# Varying a minibinder against a Bacillales thioredoxin domain-containing protein

The surface this minibinder covers consists mostly of loops, with a helix and a strand contributing at the margins. It belongs to a thioredoxin domain-containing protein from Bacillales and presents a tryptophan, several basic side chains and stretches of exposed backbone.

Target sequence: MERVQSESQFEQLIQRDQYTVIKFDTTWCPDCKNLDRFIGDIIQEHPDKEFYAMDAEEFQPLAEANEVRGIPSLLVYKNGEKIAHLHSKFAKTPGQVREYLENLA

The 92-residue starting binder: SPRLRLHIETVEEIIRLFRQAARRSRRPPGEPDPDAAAAFREALRLLAEAGMAKQSWQIGNIVEENSGKVSATTVKEILAFLRAELAALRAQ

Here is the predicted structure of the unmutated complex.
């Protein structure tokens, strides 16, 4: 999963006319490590979406401005708008994440 | 170290804030408590000022696991985390 390197890159990615999924995480977070164990298979199931990771600690003002309150969180953007938000409480299992991404359509 | 001292003092102050909010609470343990919510917002502000972004996300996750509710139960969980954090800081 490609990592976002700047706020400028984030702003460019969310403007695209496709589903862009931004995972907000940190290097120390146990739930983030758990998500990383299974999200690779799920990404391959969704070739119509592009997935990026972003460090919530490094980009804390941006994460807060986008209402990220817990980690990991999966936010979906299209055409500059946040169209979906999976909160950290519901990002624990493959089934939860699959259901989330399938219900976007 | 001045940075370590700042971190210890910041965590100590936040523990005091939550203890004060808990003493003033008149809500059932599982219900949102305005004093607890105010203590949580102030704790986030103090952690940001001290450069303790990791701890701010850790207490934020505790609140999110409680469905965004800052109740007496939430405060007990936050205090348990903060006491462990304080012990770890003091051992450095």
């Amino acid at each position: 999963m490609e990592r976002v390197q700047s706020e400028s890159q984030f702003e460019q990615l969310i403007q695209r006319d496709q589903y862009t999924v931004i995972k907000f995480d940190t290097t120390w977070c146990p739930d983030c490590k758990n998500l990383d164990r299974f999200i690779g298979d799920i990404i391959q199931e969704h070739p119509d979406k592009e997935f990026y990771a972003m460090d919530a600690e490094e980009f804390q003002p941006l994460a807060e401005a986008n209402e990220v309150r817990g980690i990991p969180s999966l936010l979906v953007y299209k055409n500059g708008e946040k169209i979906a938000h999976l909160h950290s409480k519901f990002a624990k299992t493959p089934g939860q994440v699959r259901e989330y991404l399938e219900n976007l359509a | 170290s001045p940075r370590l001292r700042l971190h210890i003092e910041t965590v100590e102050e936040i523990i005091r804030l939550f203890r004060q909010a808990a003493r003033r609470s008149r809500r059932p343990p599982g219900e949102p408590d305005p004093d607890a919510a105010a203590a949580f917002r102030e704790a986030l502000r103090l952690l940001a000022e001290a450069g303790m972004a990791k701890q701010s996300w850790q207490i934020g996750n505790i609140v999110e696991e409680n469905s965004g509710k800052v109740s007496a139960t939430t405060v007990k969980e936050i205090l348990a985390f903060l006491r462990a954090e304080l012990a770890a800081l003091r051992a450095q």

All structures here are computed, and each mutation's effect is inferred from a prediction of the interface rather than measured. Each step mutates the parent, meaning the best design so far.

## Step 1: Asn61Thr

Binder Asn61, in helix 3, rests against target Gly70 and hydrogen-bonds to the backbone of target Ile71. It would seem that Asn61Thr leaves predicted affinity far lower. The variant cannot be placed reliably on the target, perhaps because the shorter, branched threonine fails to reach that backbone.

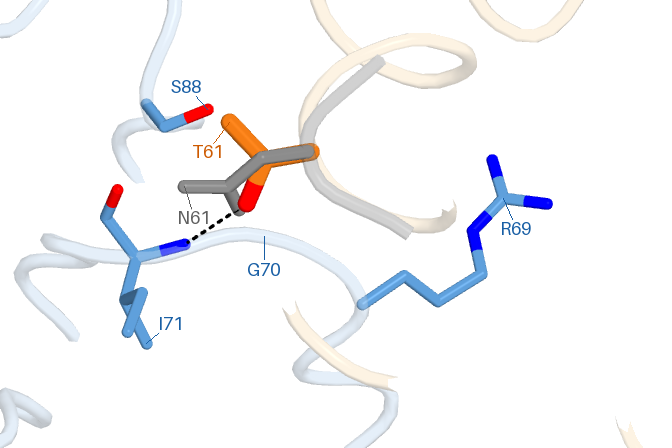
Asn61Thr, with the old side chain in gray, the new one in orange, and target Arg69, Gly70, Ile71 and Ser88 in blue. Throughout, dashed lines are the polar contacts of just the one model drawn; the description keeps to bonds found in a majority of the models.

## Step 2: Arg41Glu

Binder Arg41, in helix 2, has no consistent contact with the target. With Arg41Glu, the binder is expected to bind more tightly, and this variant becomes the parent. Glu41 only grazes target Arg69, while binder Glu64 gains contact with target His87 and hydrogen bonds to target Ser88. The likely benefit is that a positive charge near Arg69 gives way to a complementary one.

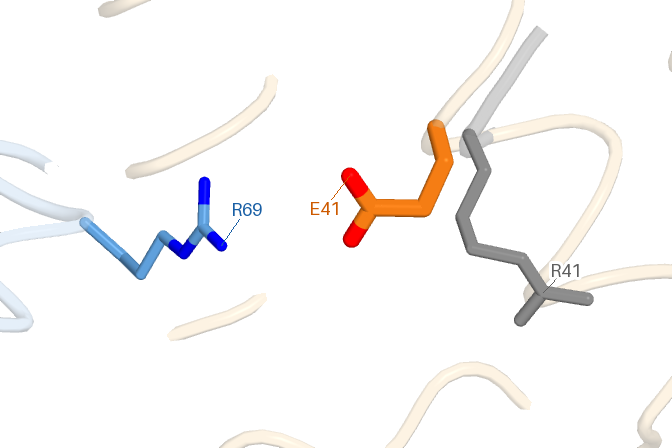
Arg41Glu beside target Arg69.

## Step 3: Ser56Asn

Binder Ser56, in helix 3, hydrogen-bonds to target Gln60. Per the model, Ser56Asn probably impairs recognition of the target severely. No dependable binding arrangement emerges. Asparagine can also form hydrogen bonds, so its extra bulk or different geometry may be the problem.

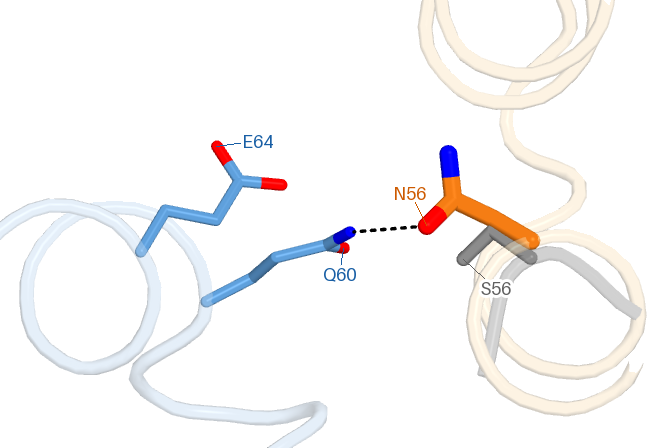
Ser56Asn near target Gln60 and Glu64.

## Step 4: Ser67Asp

Ser67, in a binder loop, hydrogen-bonds to target Lys89. Ser67Asp appears to leave computed affinity higher, and it is carried forward. The hydrogen bond becomes a salt bridge, suggesting that a carboxylate suits this lysine better than a neutral hydroxyl does.

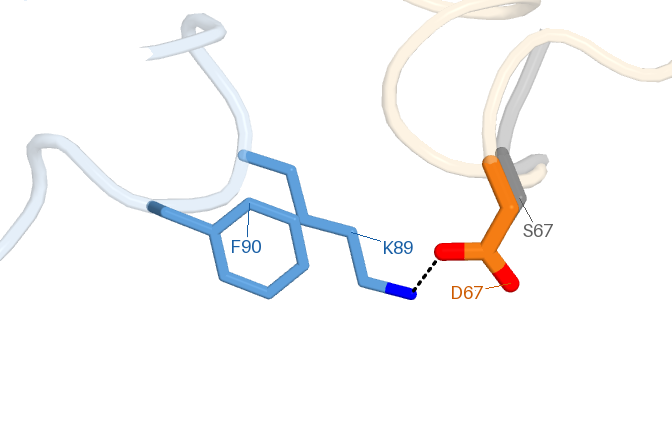
Ser67Asp with target Lys89 and Phe90.

## Step 5: Glu64Asp

Binder Glu64, in helix 3, lies against target Arg69, Gly70 and His87 and hydrogen-bonds to His87 and Ser88. With Glu64Asp, the binder is expected to bind much less tightly. Asp64 keeps these contacts and adds a salt bridge to Arg69, but that arginine loses its salt bridge with binder Glu41 and its packing with binder Phe40 and Val63. The shorter acid may draw Arg69 away from better partners.

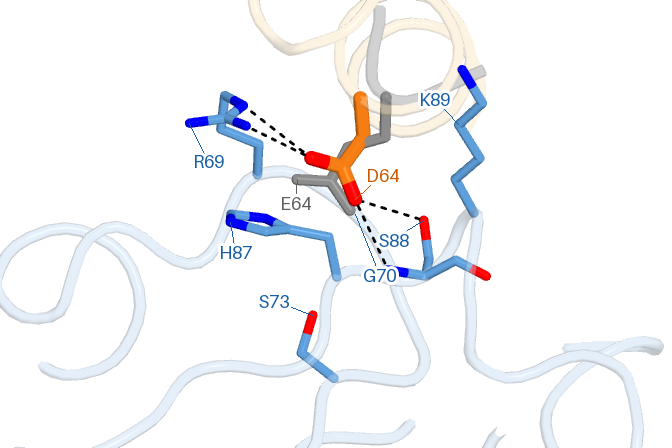
Glu64Asp among target Arg69, Gly70, His87 and Ser88.

## Step 6: Ser56Glu

This mutation puts a long, charged side chain in place of the binder serine that hydrogen-bonds to target Gln60. Per the model, Ser56Glu probably does great harm to recognition. The predicted placement is again uncertain. Together with the asparagine result, this suggests that the position has little room for larger polar groups.

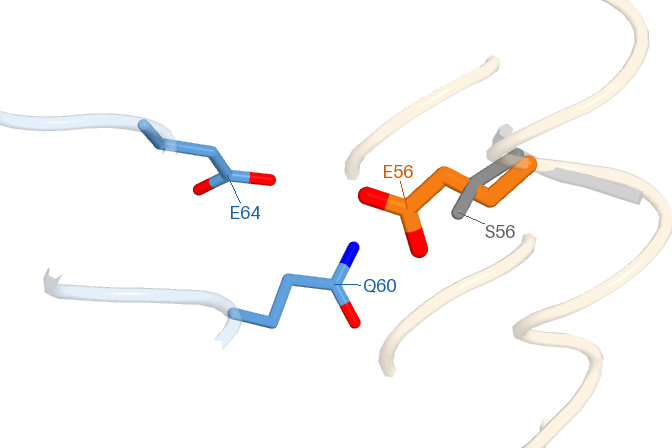
Ser56Glu laid onto the parent's pose, near target Gln60 and Glu64.

## Step 7: Asp67Ala

Asp67, in the binder loop, forms a salt bridge with target Lys89. It would seem that Asp67Ala leaves modelled affinity far lower. Alanine hardly reaches the lysine, and binder Phe40 and Val63 lose contact with target Arg69. The order of aspartate, then serine, then alanine plausibly reflects how well each can engage a positive charge.

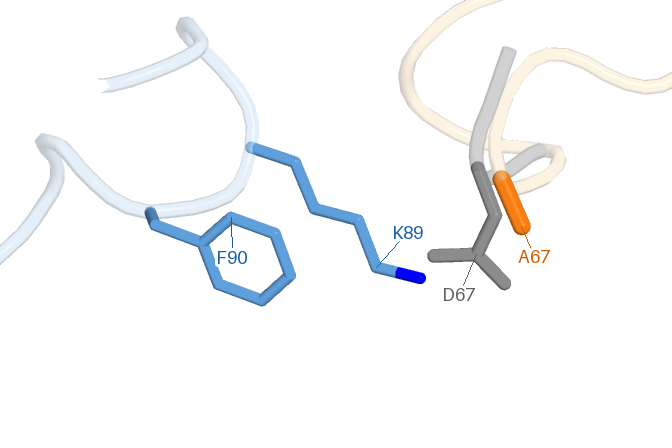
Asp67Ala with target Lys89 and Phe90.

## Step 8: Gln58Tyr

Binder Gln58, in helix 3, sits against target Trp28. With Gln58Tyr, binding is expected to be much weaker. Tyrosine still meets Trp28, but packing is lost between binder Val63 and target Arg69, and between binder Glu65 and target Lys89. The rigid ring may shift the helix, though the contacts do not fully explain so large a drop.

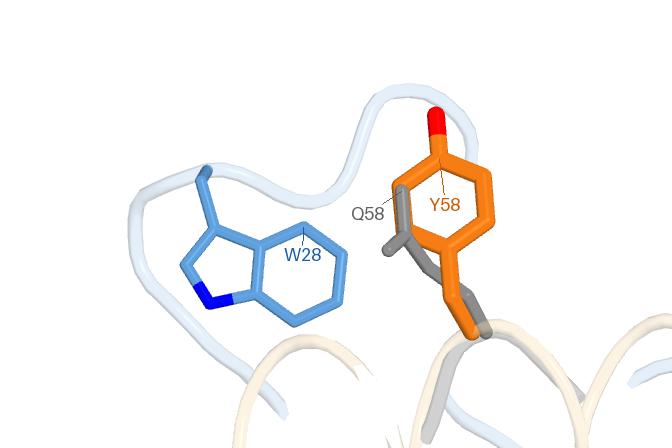
Gln58Tyr beside target Trp28.

## Step 9: Trp57Ile

Binder Trp57, in helix 3, spreads across target Trp28, Ala56, Gln60, Ala63 and the stretch from Val68 to Ile71. Per the model, Trp57Ile probably leaves recognition roughly intact, and the parent is retained. Isoleucine keeps target Trp28, Ala56 and Ile71 and adds target Glu57. This smaller, largely hydrophobic patch may supply most of what the position contributes.

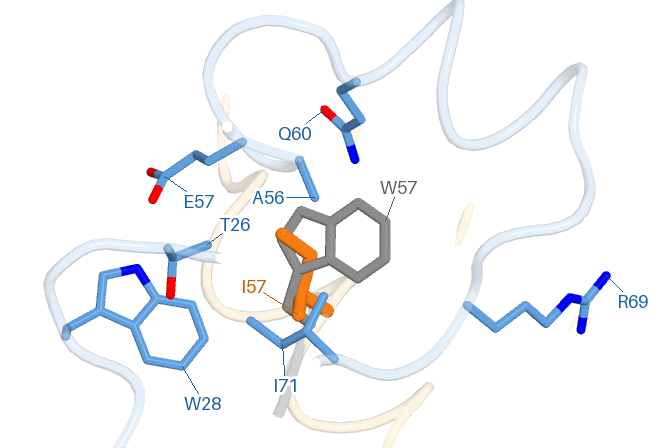
Trp57Ile among target Trp28, Ala56, Glu57, Gln60, Arg69 and Ile71.

## Step 10: Asn61Val

In the parent, Asn61 touches target Gly70 and bonds to the backbone of target Ile71. Asn61Val seems to leave predicted affinity much lower. The model finds no convincing complex. Valine has no polar side-chain atoms, so it would probably leave that backbone without a partner.

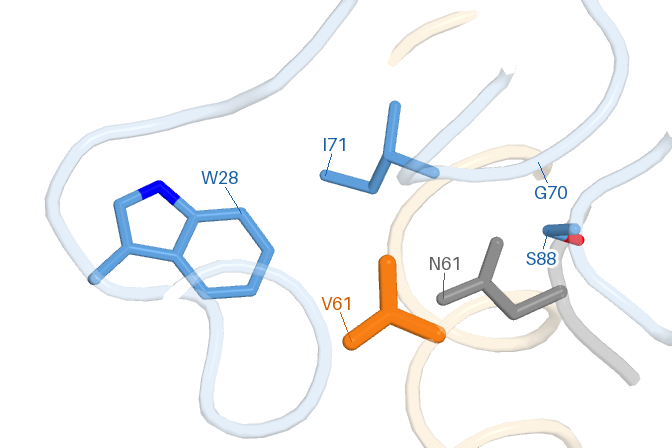
Asn61Val with target Trp28, Gly70, Ile71 and Ser88.

## Step 11: Asn61His

Here a polar ring replaces the same binder amide, next to target Gly70 and Ile71. With Asn61His, the binder is expected to bind far less tightly. Its position on the target is unresolved. Since threonine, valine and histidine all fare badly, the site probably needs asparagine's particular size and hydrogen-bonding geometry.

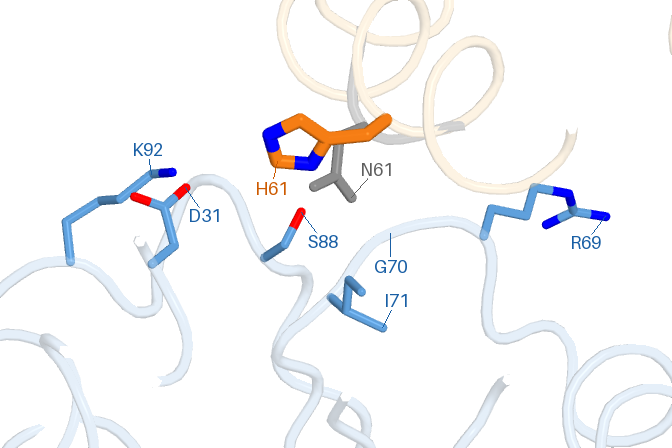
Asn61His with target Asp31, Gly70, Ile71, Ser88 and Lys92.

## Step 12: Gly60Ala

Binder Gly60, in helix 3, only brushes target Arg69 and Gly70. Per the model, Gly60Ala probably impairs recognition sharply. Alanine itself scarcely contacts Arg69, but that arginine loses binder Phe40, Glu41 and Val63. Meanwhile, binder Lys54 and Trp57 gain contacts around target Ala56 and Glu57. Although alanine generally stabilizes helices, its methyl group may tilt the binder at this point of close approach.

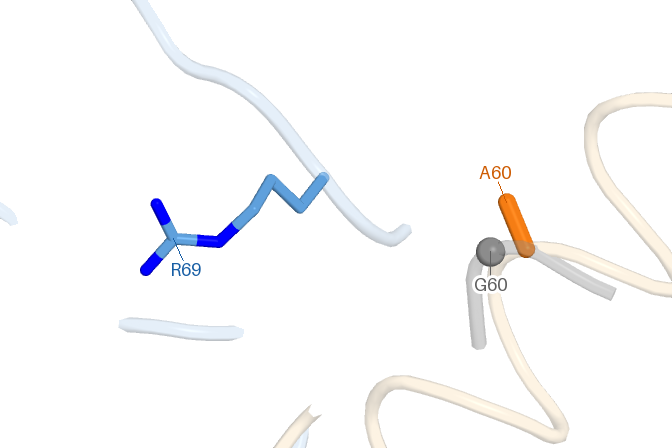
Gly60Ala beside target Arg69.

## Step 13: Trp57Tyr

The parent's Trp57 covers the broad target patch that includes Trp28, Ala56, Gln60 and Ile71. It would seem that Trp57Tyr leaves computed affinity higher, and the variant becomes the parent. Tyrosine contacts target Trp28, Ala56, Glu57, Arg69 and Ile71 and hydrogen-bonds to the Ala56 backbone. Binder Glu64 gains a hydrogen bond to the backbone of target Gly70, while it and binder Val63 part from Arg69. A smaller ring with a polar tip may let the helix seat better.

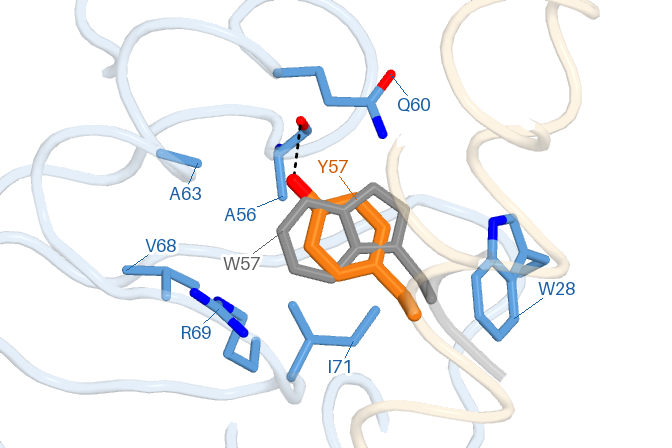
Trp57Tyr among target Trp28, Ala56, Gln60, Arg69 and Ile71.

## Step 14: Glu64Trp

Binder Glu64 now hydrogen-bonds to target Gly70, His87 and Ser88. With Glu64Trp, much looser binding is expected. Tryptophan keeps only the packing against His87, and binder Glu65 no longer rests on target Lys89. A bulky ring apparently cannot stand in for the carboxylate's network of hydrogen bonds.

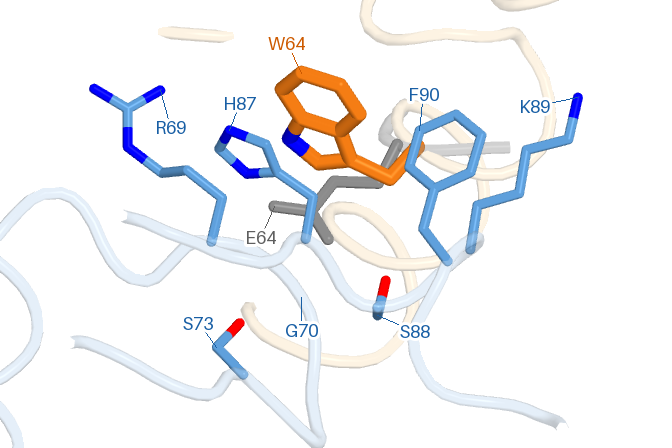
Glu64Trp among target Arg69, Gly70, His87, Ser88 and Lys89.

## Step 15: Tyr57Val

Binder Tyr57 fills the patch around target Trp28 and Ile71 and bonds to the backbone of target Ala56. Per the model, Tyr57Val probably weakens recognition greatly. No trustworthy docked structure results. Isoleucine also lacks a ring and a hydroxyl, yet roughly matches tryptophan in an earlier parent, so valine may simply be too short to span the patch.

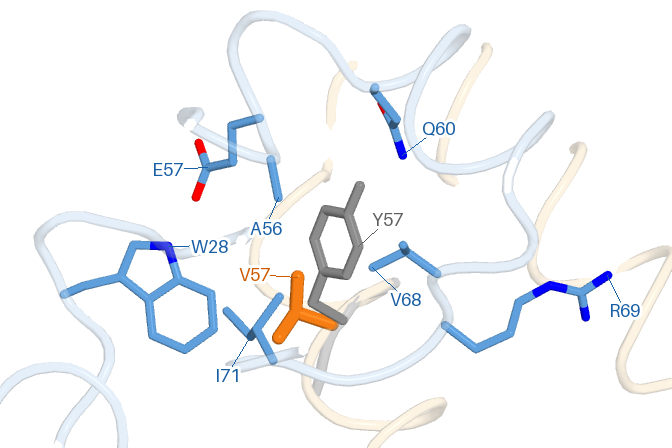
Tyr57Val laid onto the parent's pose, with target Trp28, Ala56, Glu57, Arg69 and Ile71.

## Step 16: Glu77Gln

Binder Glu77, in helix 4, makes no lasting contact with the target. Glu77Gln appears to leave predicted affinity about where it was, and it is not carried forward. Glutamine likewise stays clear of the target, which is probably why removing the charge matters little.

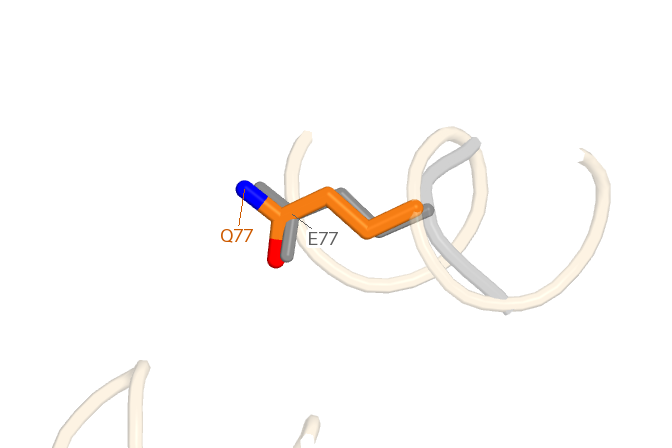
Glu77Gln, with no target residue close enough to be drawn.

## Step 17: Ala48Trp

Binder Ala48, in helix 2, makes only glancing contact with target Gln60. With Ala48Trp, the binder is expected to bind about as tightly, so the parent stands. Tryptophan lies against target Gln60 and target Glu64, but covering these polar side chains may bring little net benefit.

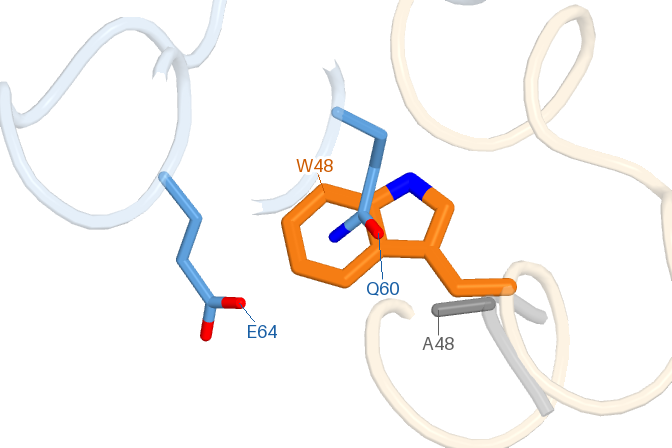
Ala48Trp near target Gln60 and Glu64.

## The resulting design

The best design in the series carries Arg41Glu, Trp57Tyr and Ser67Asp. It is predicted to bind far better than the start, and its interface is modelled with confidence.

Its sequence: SPRLRLHIETVEEIIRLFRQAARRSRRPPGEPDPDAAAAFEEALRLLAEAGMAKQSYQIGNIVEENDGKVSATTVKEILAFLRAELAALRAQ

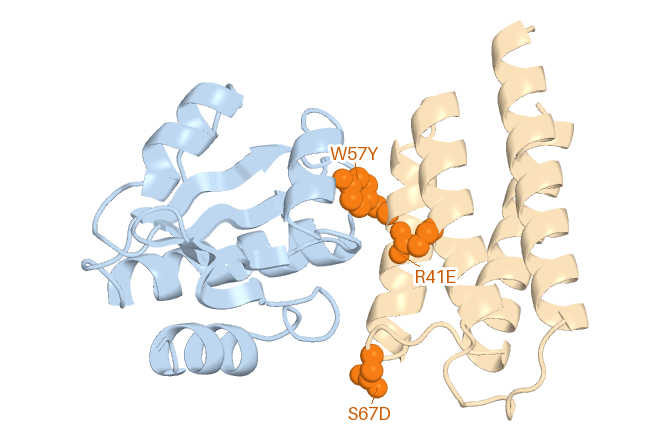
The whole final complex, with the target in pale blue, the binder in pale orange, and the changed side chains Glu41, Tyr57 and Asp67 as orange spheres.

## What this target wants from a binder

The predictions favor an interface carried by binder helix 3. Position 57 needs enough hydrophobic bulk to span target Trp28, Ala56 and Ile71, and tyrosine, which also bonds to the target backbone, does best among the residues tried. Binder Asn61 and Glu64 supply hydrogen bonds to the target loops around Gly70 and Ser88, and none of their tested replacements is tolerated.

Around this core, the predictions favor acids facing the target's basic residues: binder Glu41 with target Arg69, and binder Asp67 with target Lys89. Binder Glu65 pairs similarly with target Lys92, though no mutation tests it.

They also favor keeping binder Ser56 and Gly60 small and retaining Gln58. The changes to avoid are added bulk at those three positions, a side chain as short as valine at 57, and loss of the acid at 67. Enlarging position 48 or neutralizing position 77 brings no predicted gain.